User: How can a nanobody grip a patch of exposed hydrophobic side chains with acidic residues alongside? The target is a VOC domain-containing protein from Acidobacteriota.

Target sequence: MRLHTTSPVFLVADVAATISWYRENLGFDGLPFPEHPPHFFGIMTRDDVEIMLQQLDGYEKPDVYEKREGGVWHVYVRMEGVRELYEQVSQRPGVTLLEPLCEQPYGQVEFVVRDPNGYAIVFSERKT

Starting nanobody: EVQLVESGGGLVQAGGSLRLSCVASGITDDLLFLAWYRQPPGNERDWVATILFSKERYADSVKGRFTVSRDNAKNTLYLQMNSLEPEDTATYYCWDLRKRIWGQGTLVTVSS

The two are predicted to dock like this:
């Protein structure tokens, strides 16, 4: 018996708008489903990373990032080229940085982005 | 490597029934995100029905007449079409949302 991988599933108010934001700001590719409104699902990908979306009209996710020491994370992305990605992402006006690029005591270089729905995405690379 | 094959189309009189099958091959441990679409002659493909996370969903035009179901052991999505109307005449396609692939389609013709 072997587990292979996982895909986060985010509950969002607007699947199409979420996909558009990830495409424009984080380089994801994806389509809403059904392709004509009303949409109720979506899948977006970049490289080996897949995030699925469920639509609930009017949903507003509570923002609890500041209620926990160290913040609240939703996705931890292990990657190569985190400094290059940070330079691209940190200059975008549509991007909210929860944490700037920082070397962590556990040997990772990381930054944290908040998406428009309040999901915190960590981009992390092992320090070389 | 995922391939989708539809079958079960044909000619049927209005008020009749047909059952379509979509067999998926090359499935590994991925979730099946299969949906039924149809393309009426001279028109764009329109979404018809799906099962997503154990929820059946239908386009308004087919609610109460069509039933989608799936057999996970056979990797098959079914579409039971009852009370068929001439407006249901179309090529019916299976679509996999994750791989973004279409089947080749099966023609349904509903005569009045």
């Amino acid at each position: 018996m072997r587990l292979h991988t996982t895909s986060p599933v985010f509950l969002v108010a607007d699947v199409a708008a979420t996909i558009s934001w990830y495409r424009e700001n984080l380089g994801f590719d994806g389509l809403p489903f059904p392709e004509h409104p009303p949409h109720f699902f979506g899948i977006m990908t970049r490289d080996d990373v897949e995030i699925m979306l469920q639509q609930l009209d009017g949903y507003e996710k509570p923002d609890v990032y500041e209620k926990r020491e160290g913040g609240v994370w939703h996705v931890y992305v292990r990657m190569e080229g985190v400094r290059e990605l940070y330079e691209q992402v940190s200059q975008r006006p549509g991007v909210t940085l929860l944490e700037p690029l920082c070397e962590q005591p556990y040997g990772q270089v990381e930054f944290v982005v908040r998406d428009p729905n309040g999901y915190a995405i960590v981009f992390s690379e092992r320090k070389t | 490597e995922v391939q989708l094959v539809e079958s079960g189309g044909g000619l049927v009189q209005a008020g009749g029934s047909l059952r379509l099958s979509c067999v998926a091959s090359g499935i590994t441990d991925d979730l099946l995100f299969l949906a039924w679409y149809r393309q009426p002659p001279g028109n764009e493909r329109d979404w018809v029905a799906t099962i997503l996370f154990s929820k059946e969903r239908y386009a308004d035009s087919v609610k109460g007449r069509f039933t989608v179901s799936r057999d996970n052991a056979k990797n098959t999505l079914y579409l039971q079409m009852n009370s068929l109307e001439p407006e249901d005449t179309a090529t019916y396609y299976c679509w996999d949302l994750r791989k973004r692939i279409w089947g080749q389609g099966t023609l349904v013709t509903v005569s009045s």

Advisor: It has to cover the greasy surface without stranding polar groups away from water. The target presents Phe33 on a loop and Phe40, Phe41, Ile43 and Met52 on strands, with Asp29 and Glu50 nearby. All structures and binding effects here come from computation, not measurement. Numbering is sequential along each chain, with no antibody scheme.

User: For the opening round, estimate whether L52Y/F53L/R57Y improves, impairs or maintains binding.

Advisor: It likely impairs binding. In the binder's CDR2, Leu52 rests on target Phe40 and Phe41, Phe53 on Phe41, and Arg57 on Phe40. The variant cannot be placed reliably, so its contacts are unknown, though the tyrosines may crowd these rings.

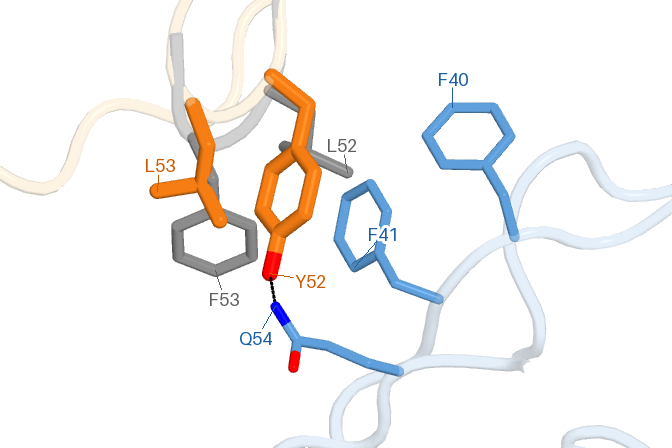
L52Y and F53L near target Phe40, Phe41 and Gln54, with old side chains gray, new ones orange and target residues blue. Each close-up shows one of several predicted models, with close polar atoms joined by dashes; only those that persist from model to model count as bonds in the text.

User: Is the T50D/R98W variant a poorer binder than the parent sequence, still our starting design?

Advisor: Yes, it is predicted to be far poorer, with no dependable binding geometry. Binder Thr50 lies against target Phe33 and Phe40, an unwelcoming place for a carboxylate. Tryptophan also cannot reproduce the salt bridge from CDR3's Arg98 to target Glu50.

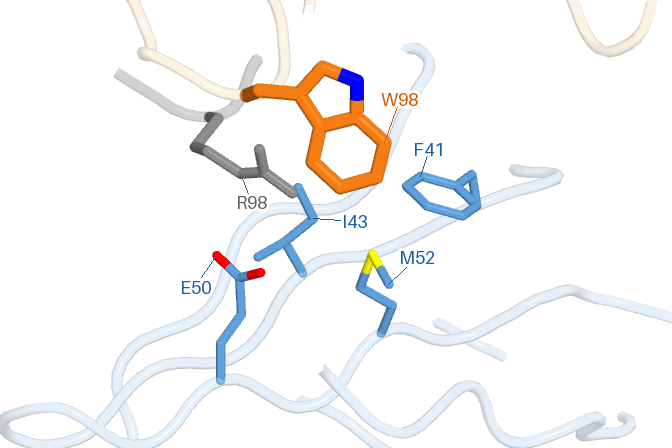
R98W with target Phe41, Ile43, Glu50 and Met52.

User: Is binding lower or higher after L52F/R57L?

Advisor: Lower, by prediction. Both mutations offer hydrophobic side chains where the originals meet target Phe40, yet the complex becomes uncertain. Shape may matter here as much as greasiness.

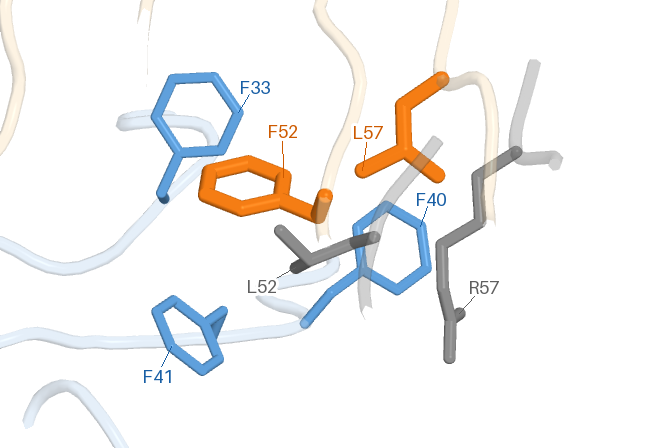
L52F and R57L with target Phe33, Phe40 and Phe41.

User: Does T50Y/R98M push affinity up or down?

Advisor: Sharply down in the model, which settles on no clear arrangement. Tyrosine may be too large for threonine's place against target Phe33 and Phe40, while methionine has no charge to offer target Glu50.

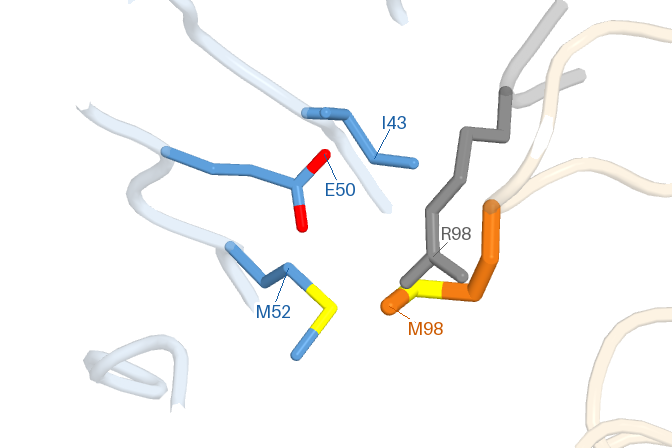
R98M with target Ile43, Glu50 and Met52.

User: Good or bad for binding: F53L/R98H?

Advisor: Neither, as predicted binding is about the same. Binder Leu53 gives up the contact with target Phe41 and only grazes Gln54. His98 replaces the salt bridge with a hydrogen bond to target Glu50 and also leans on Ile43, which may compensate. The parent sequence stays.

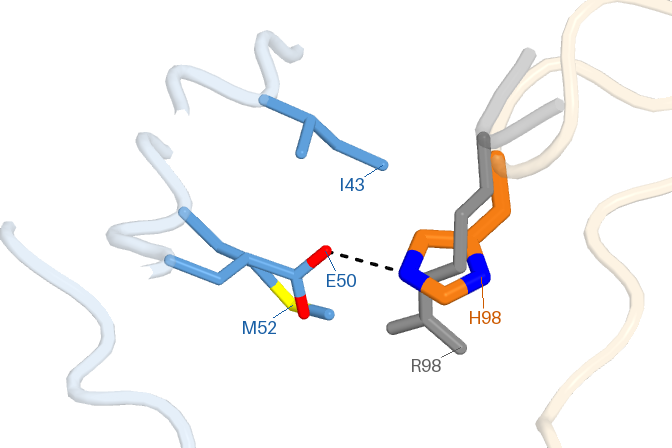
R98H with target Ile43, Glu50 and Met52.

User: What would you estimate for L32N/R57H/L97Y?

Advisor: It likely improves binding and becomes the parent sequence. In CDR3, Tyr97 keeps leucine's contacts with target Phe33, Phe41 and Ile43, reaches Leu31, and hydrogen bonds to the backbone of Leu31 and Ile43. Binder His57 still meets target Phe40, and position 32 stays off the interface.

Target Phe33 gains binder Leu52 as a neighbor but loses Tyr37 and Trp47, while the binder's own Phe33 leaves target Met52. Tyr97's combination of ring and polar anchor is the most plausible source of the gain, though it is not tested alone.

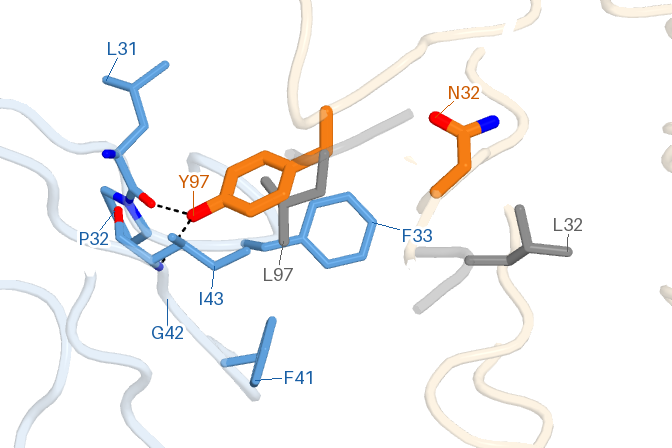
L97Y and L32N with target Leu31, Pro32, Phe33, Phe41, Gly42 and Ile43.

User: Is L52F/W95M/R100H a poorer binder than this new parent sequence?

Advisor: Yes, much poorer by prediction, and its position on the target is unresolved. Binder Leu52 fits against target Phe33 and Phe41, Trp95 brushes Phe33, and Arg100 forms a salt bridge with Asp29. A mostly neutral histidine would probably weaken that pairing, but any of the mutations could be responsible.

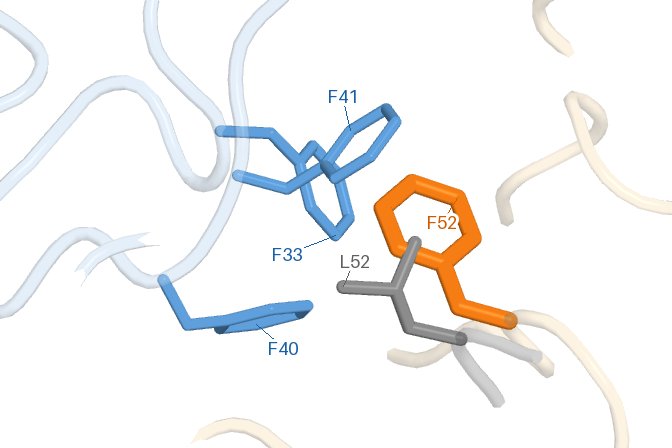
L52F with target Phe33, Phe40 and Phe41.

User: After H57T/W95Y, is binding lower or higher?

Advisor: It is expected to be far lower, with no trustworthy complex to inspect. Threonine may fall short of target Phe40, which His57 touches. Binder Trp95 only skims target Phe33, so its contacts explain little, but it may support the shape of CDR3.

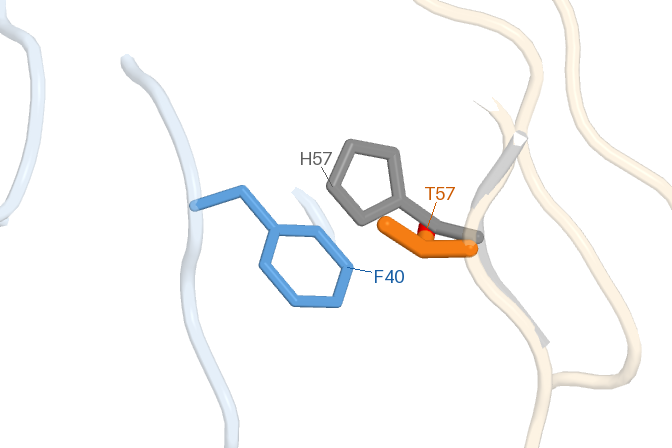
H57T with target Phe40, the variant laid onto the earlier design's pose.

User: I'd welcome your opinion on whether A35T/Y97F moves affinity up or down.

Advisor: Down, the model suggests. Binder Thr35 touches target Phe33 as alanine does, and Trp47 replaces Leu52 against that ring. Phe97 picks up target Pro32 but loses Phe41 and the backbone hydrogen bonds. That points to the missing hydroxyl, although threonine's extra bulk could contribute.

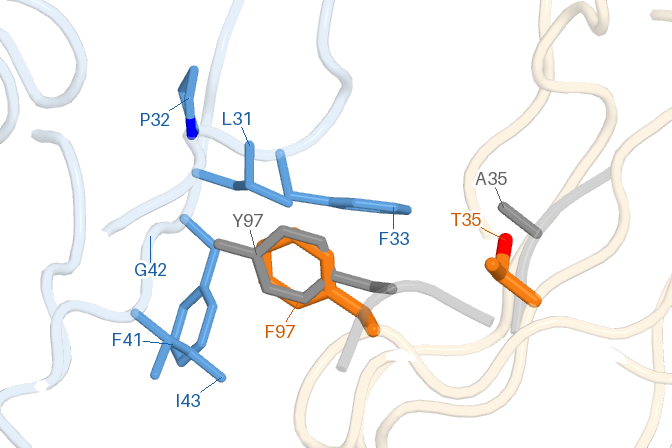
Y97F and A35T with target Leu31, Pro32, Phe33, Phe41, Gly42 and Ile43.

User: Is L31P/F33I good or bad for binding?

Advisor: Good, by prediction, and both CDR1 mutations enter the parent sequence. Binder Pro31 drops leucine's faint contact with target Met52, while Ile33 keeps target Phe41 but releases Ile43. Binder Leu52 also leaves target Phe33. These losses do not explain a gain; proline may steady the loop, or isoleucine may ease crowding.

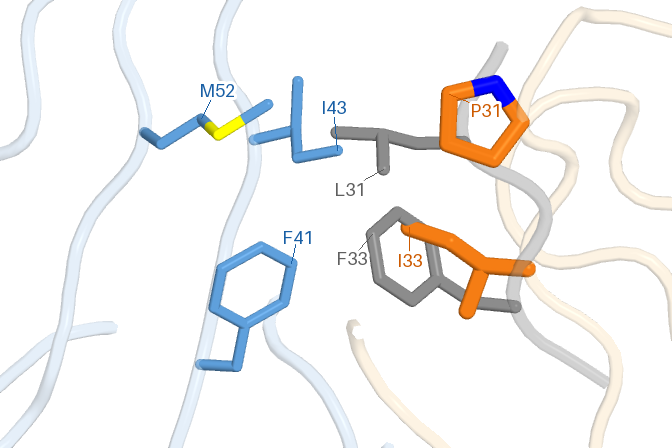
F33I and L31P with target Phe41, Ile43 and Met52.

User: Estimate whether A35G/Y97M improves, impairs or maintains binding.

Advisor: It likely impairs binding severely. Glycine removes the binder methyl group that touches target Phe33. Met97 still lies along target Phe33, Phe41 and Ile43 and adds Gly42, but loses Leu31 and the backbone hydrogen bonds. Hydrophobic contact at 97 apparently cannot make up for these combined losses.

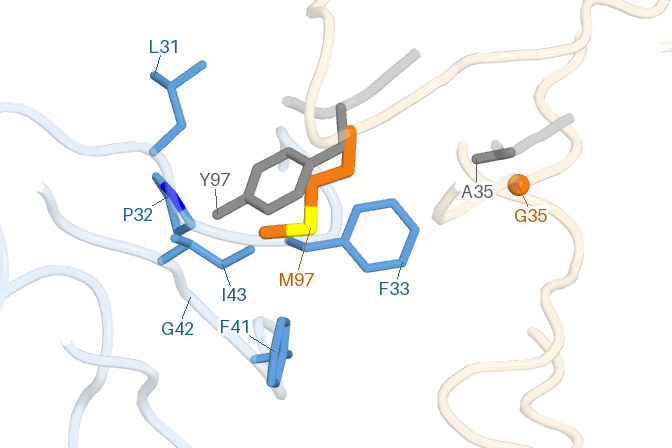
Y97M and A35G with target Leu31, Pro32, Phe33, Phe41, Gly42 and Ile43.

User: Does A35G/F53M/Y97E make a poorer binder than the parent sequence?

Advisor: Yes, a far poorer one in the model, with no reliable placement. Glutamate would put a charge among the hydrophobic target residues around Tyr97. The variant also sheds Ala35's methyl and the Phe53 ring that meets target Phe41 and Met52.

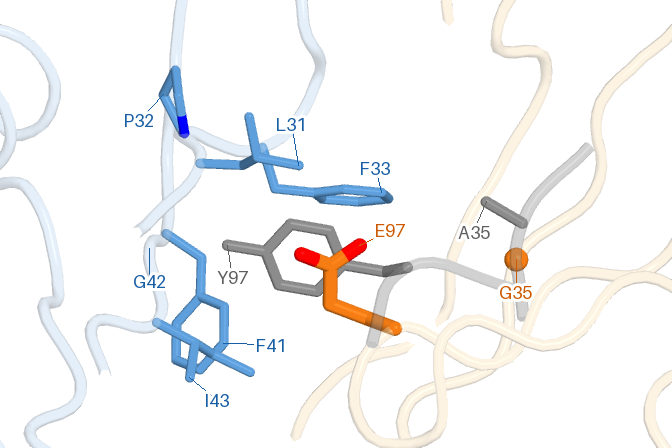
Y97E and A35G with target Leu31, Pro32, Phe33, Phe41, Gly42 and Ile43.

User: Lower or higher binding with L52W/W95M/R98H?

Advisor: Much lower, as computed, and the new contacts cannot be read with confidence. His98 is tolerated alongside F53L, so suspicion falls more on the other mutations. Trp52 may be too bulky against target Phe40 and Phe41, and Met95 removes a large ring beside target Phe33.

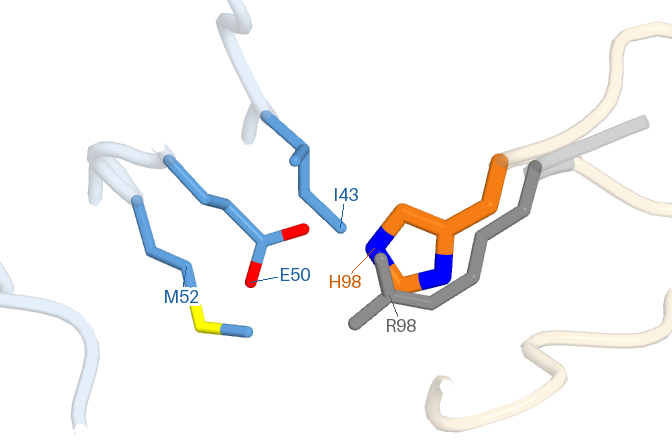
R98H with target Ile43, Glu50 and Met52.

User: Which way does T50H/R100Y push affinity?

Advisor: Predicted affinity falls steeply, and no convincing complex emerges. Histidine may crowd target Phe33 and Phe40. Tyrosine might preserve Arg100's contact with target Leu31, but cannot form its salt bridge to Asp29.

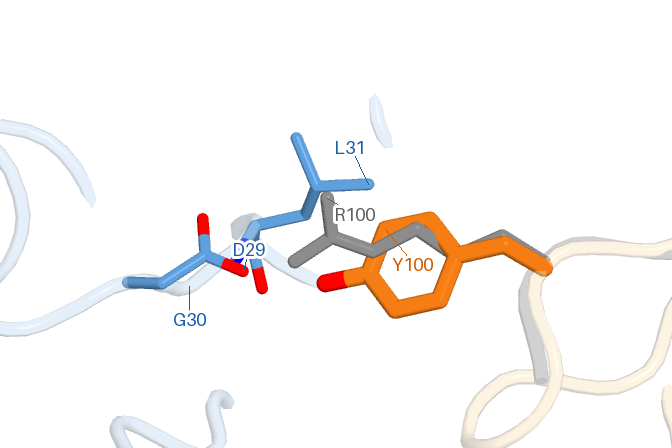
R100Y with target Asp29, Gly30 and Leu31, the variant laid onto the earlier design's pose.

User: Good or bad for binding: L34I/S54G?

Advisor: Good, the prediction says, and both are carried forward. Neither binder position makes steady contact with the target before or after, so contacts do not explain it. Ile34 might adjust the support beneath CDR1, and Gly54 might let CDR2 turn more comfortably.

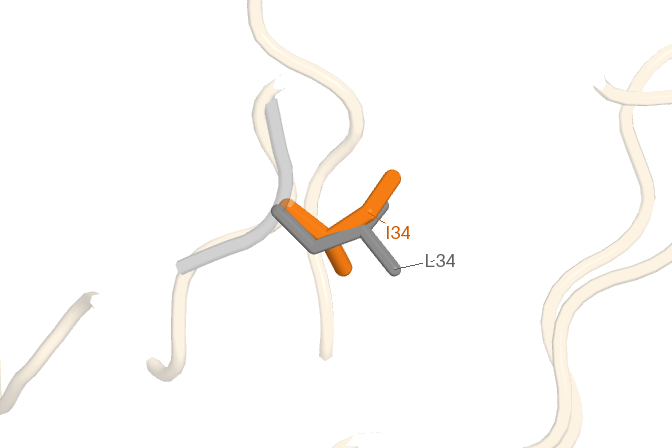
L34I, with no target residue close enough to be drawn.

User: What is your estimate for L52I/Y97K?

Advisor: It likely impairs binding greatly, leaving the docking uncertain. Lysine exchanges Tyr97's ring for a flexible, charged chain in hydrophobic surroundings. Isoleucine branches closer to the backbone than Leu52 and may fit target Phe40 and Phe41 less well.

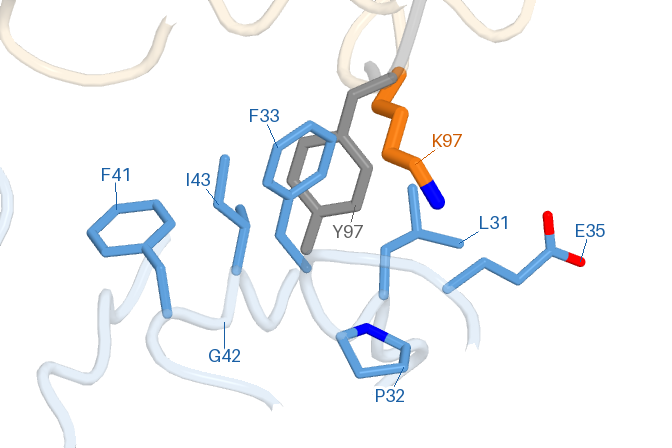
Y97K with target Leu31, Pro32, Phe33, Glu35, Phe41, Gly42 and Ile43.

User: Is L52Y/Y97F a poorer binder than the parent sequence?

Advisor: Yes, it is predicted to be far poorer. Binder Tyr52 retains target Phe40 and Phe41. Phe97 keeps tyrosine's hydrophobic contacts and adds target Pro32 and Gly42, but lacks the backbone hydrogen bonds. Binder Ile33 and Tyr37 reach target Phe33, while Phe53 loses Phe41 and Met52. The added contact seemingly cannot repay the lost hydroxyl and the disturbed CDR2.

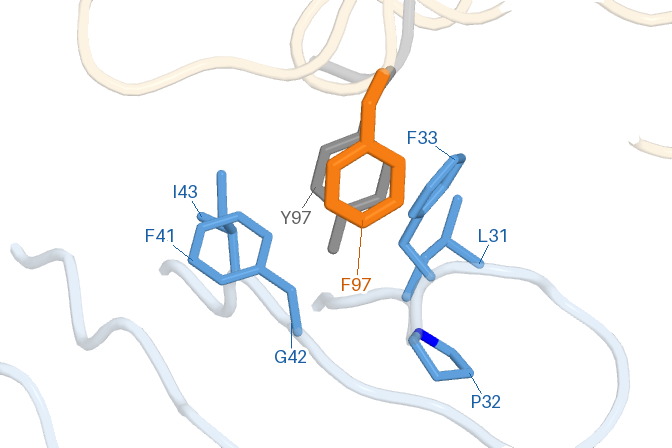
Y97F with target Leu31, Pro32, Phe33, Phe41, Gly42 and Ile43.

User: Which design comes out best overall?

Advisor: The one carrying L31P/L32N/F33I/L34I/S54G/R57H/L97Y. It is predicted to bind far better than the starting nanobody, with moderate confidence in its interface.

Final sequence: EVQLVESGGGLVQAGGSLRLSCVASGITDDPNIIAWYRQPPGNERDWVATILFGKEHYADSVKGRFTVSRDNAKNTLYLQMNSLEPEDTATYYCWDYRKRIWGQGTLVTVSS

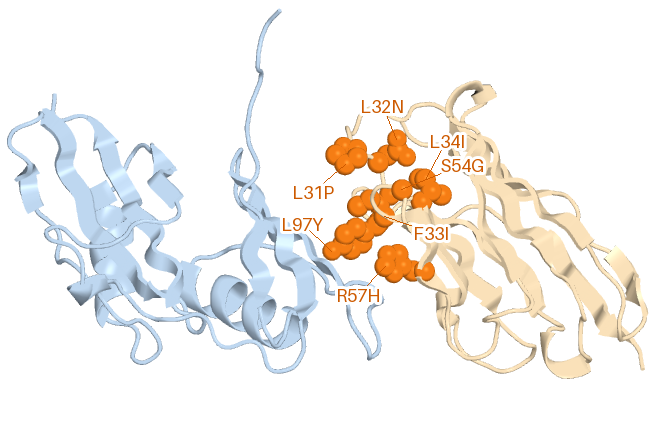
The whole final complex, with the target pale blue, the binder pale orange and side chains that differ from the start as orange spheres.

User: What does this target want from a binder?

Advisor: The predictions favor tyrosine at binder position 97, its ring among target Leu31, Phe33, Phe41 and Ile43 and its hydrogen bonds reaching the backbone. Around it they favor small Ala35 and Thr50 and aromatic Trp95 against target Phe33. Binder Ile33, Trp47, Leu52, Phe53 and His57 cover target Phe40 and Phe41, while framework Tyr37 hydrogen bonds to Glu35.

At the acidic edge, they favor Arg100 opposite target Asp29, and arginine or possibly histidine at 98 opposite Glu50. Away from the contacts, Pro31, Asn32, Ile34 and Gly54 accompany the gains.

They disfavor aromatics at 52, bulk or charge at 50, glycine at 35, and replacing Trp95 or Tyr97. Every round combines mutations, so these preferences are inferred from patterns across the variants.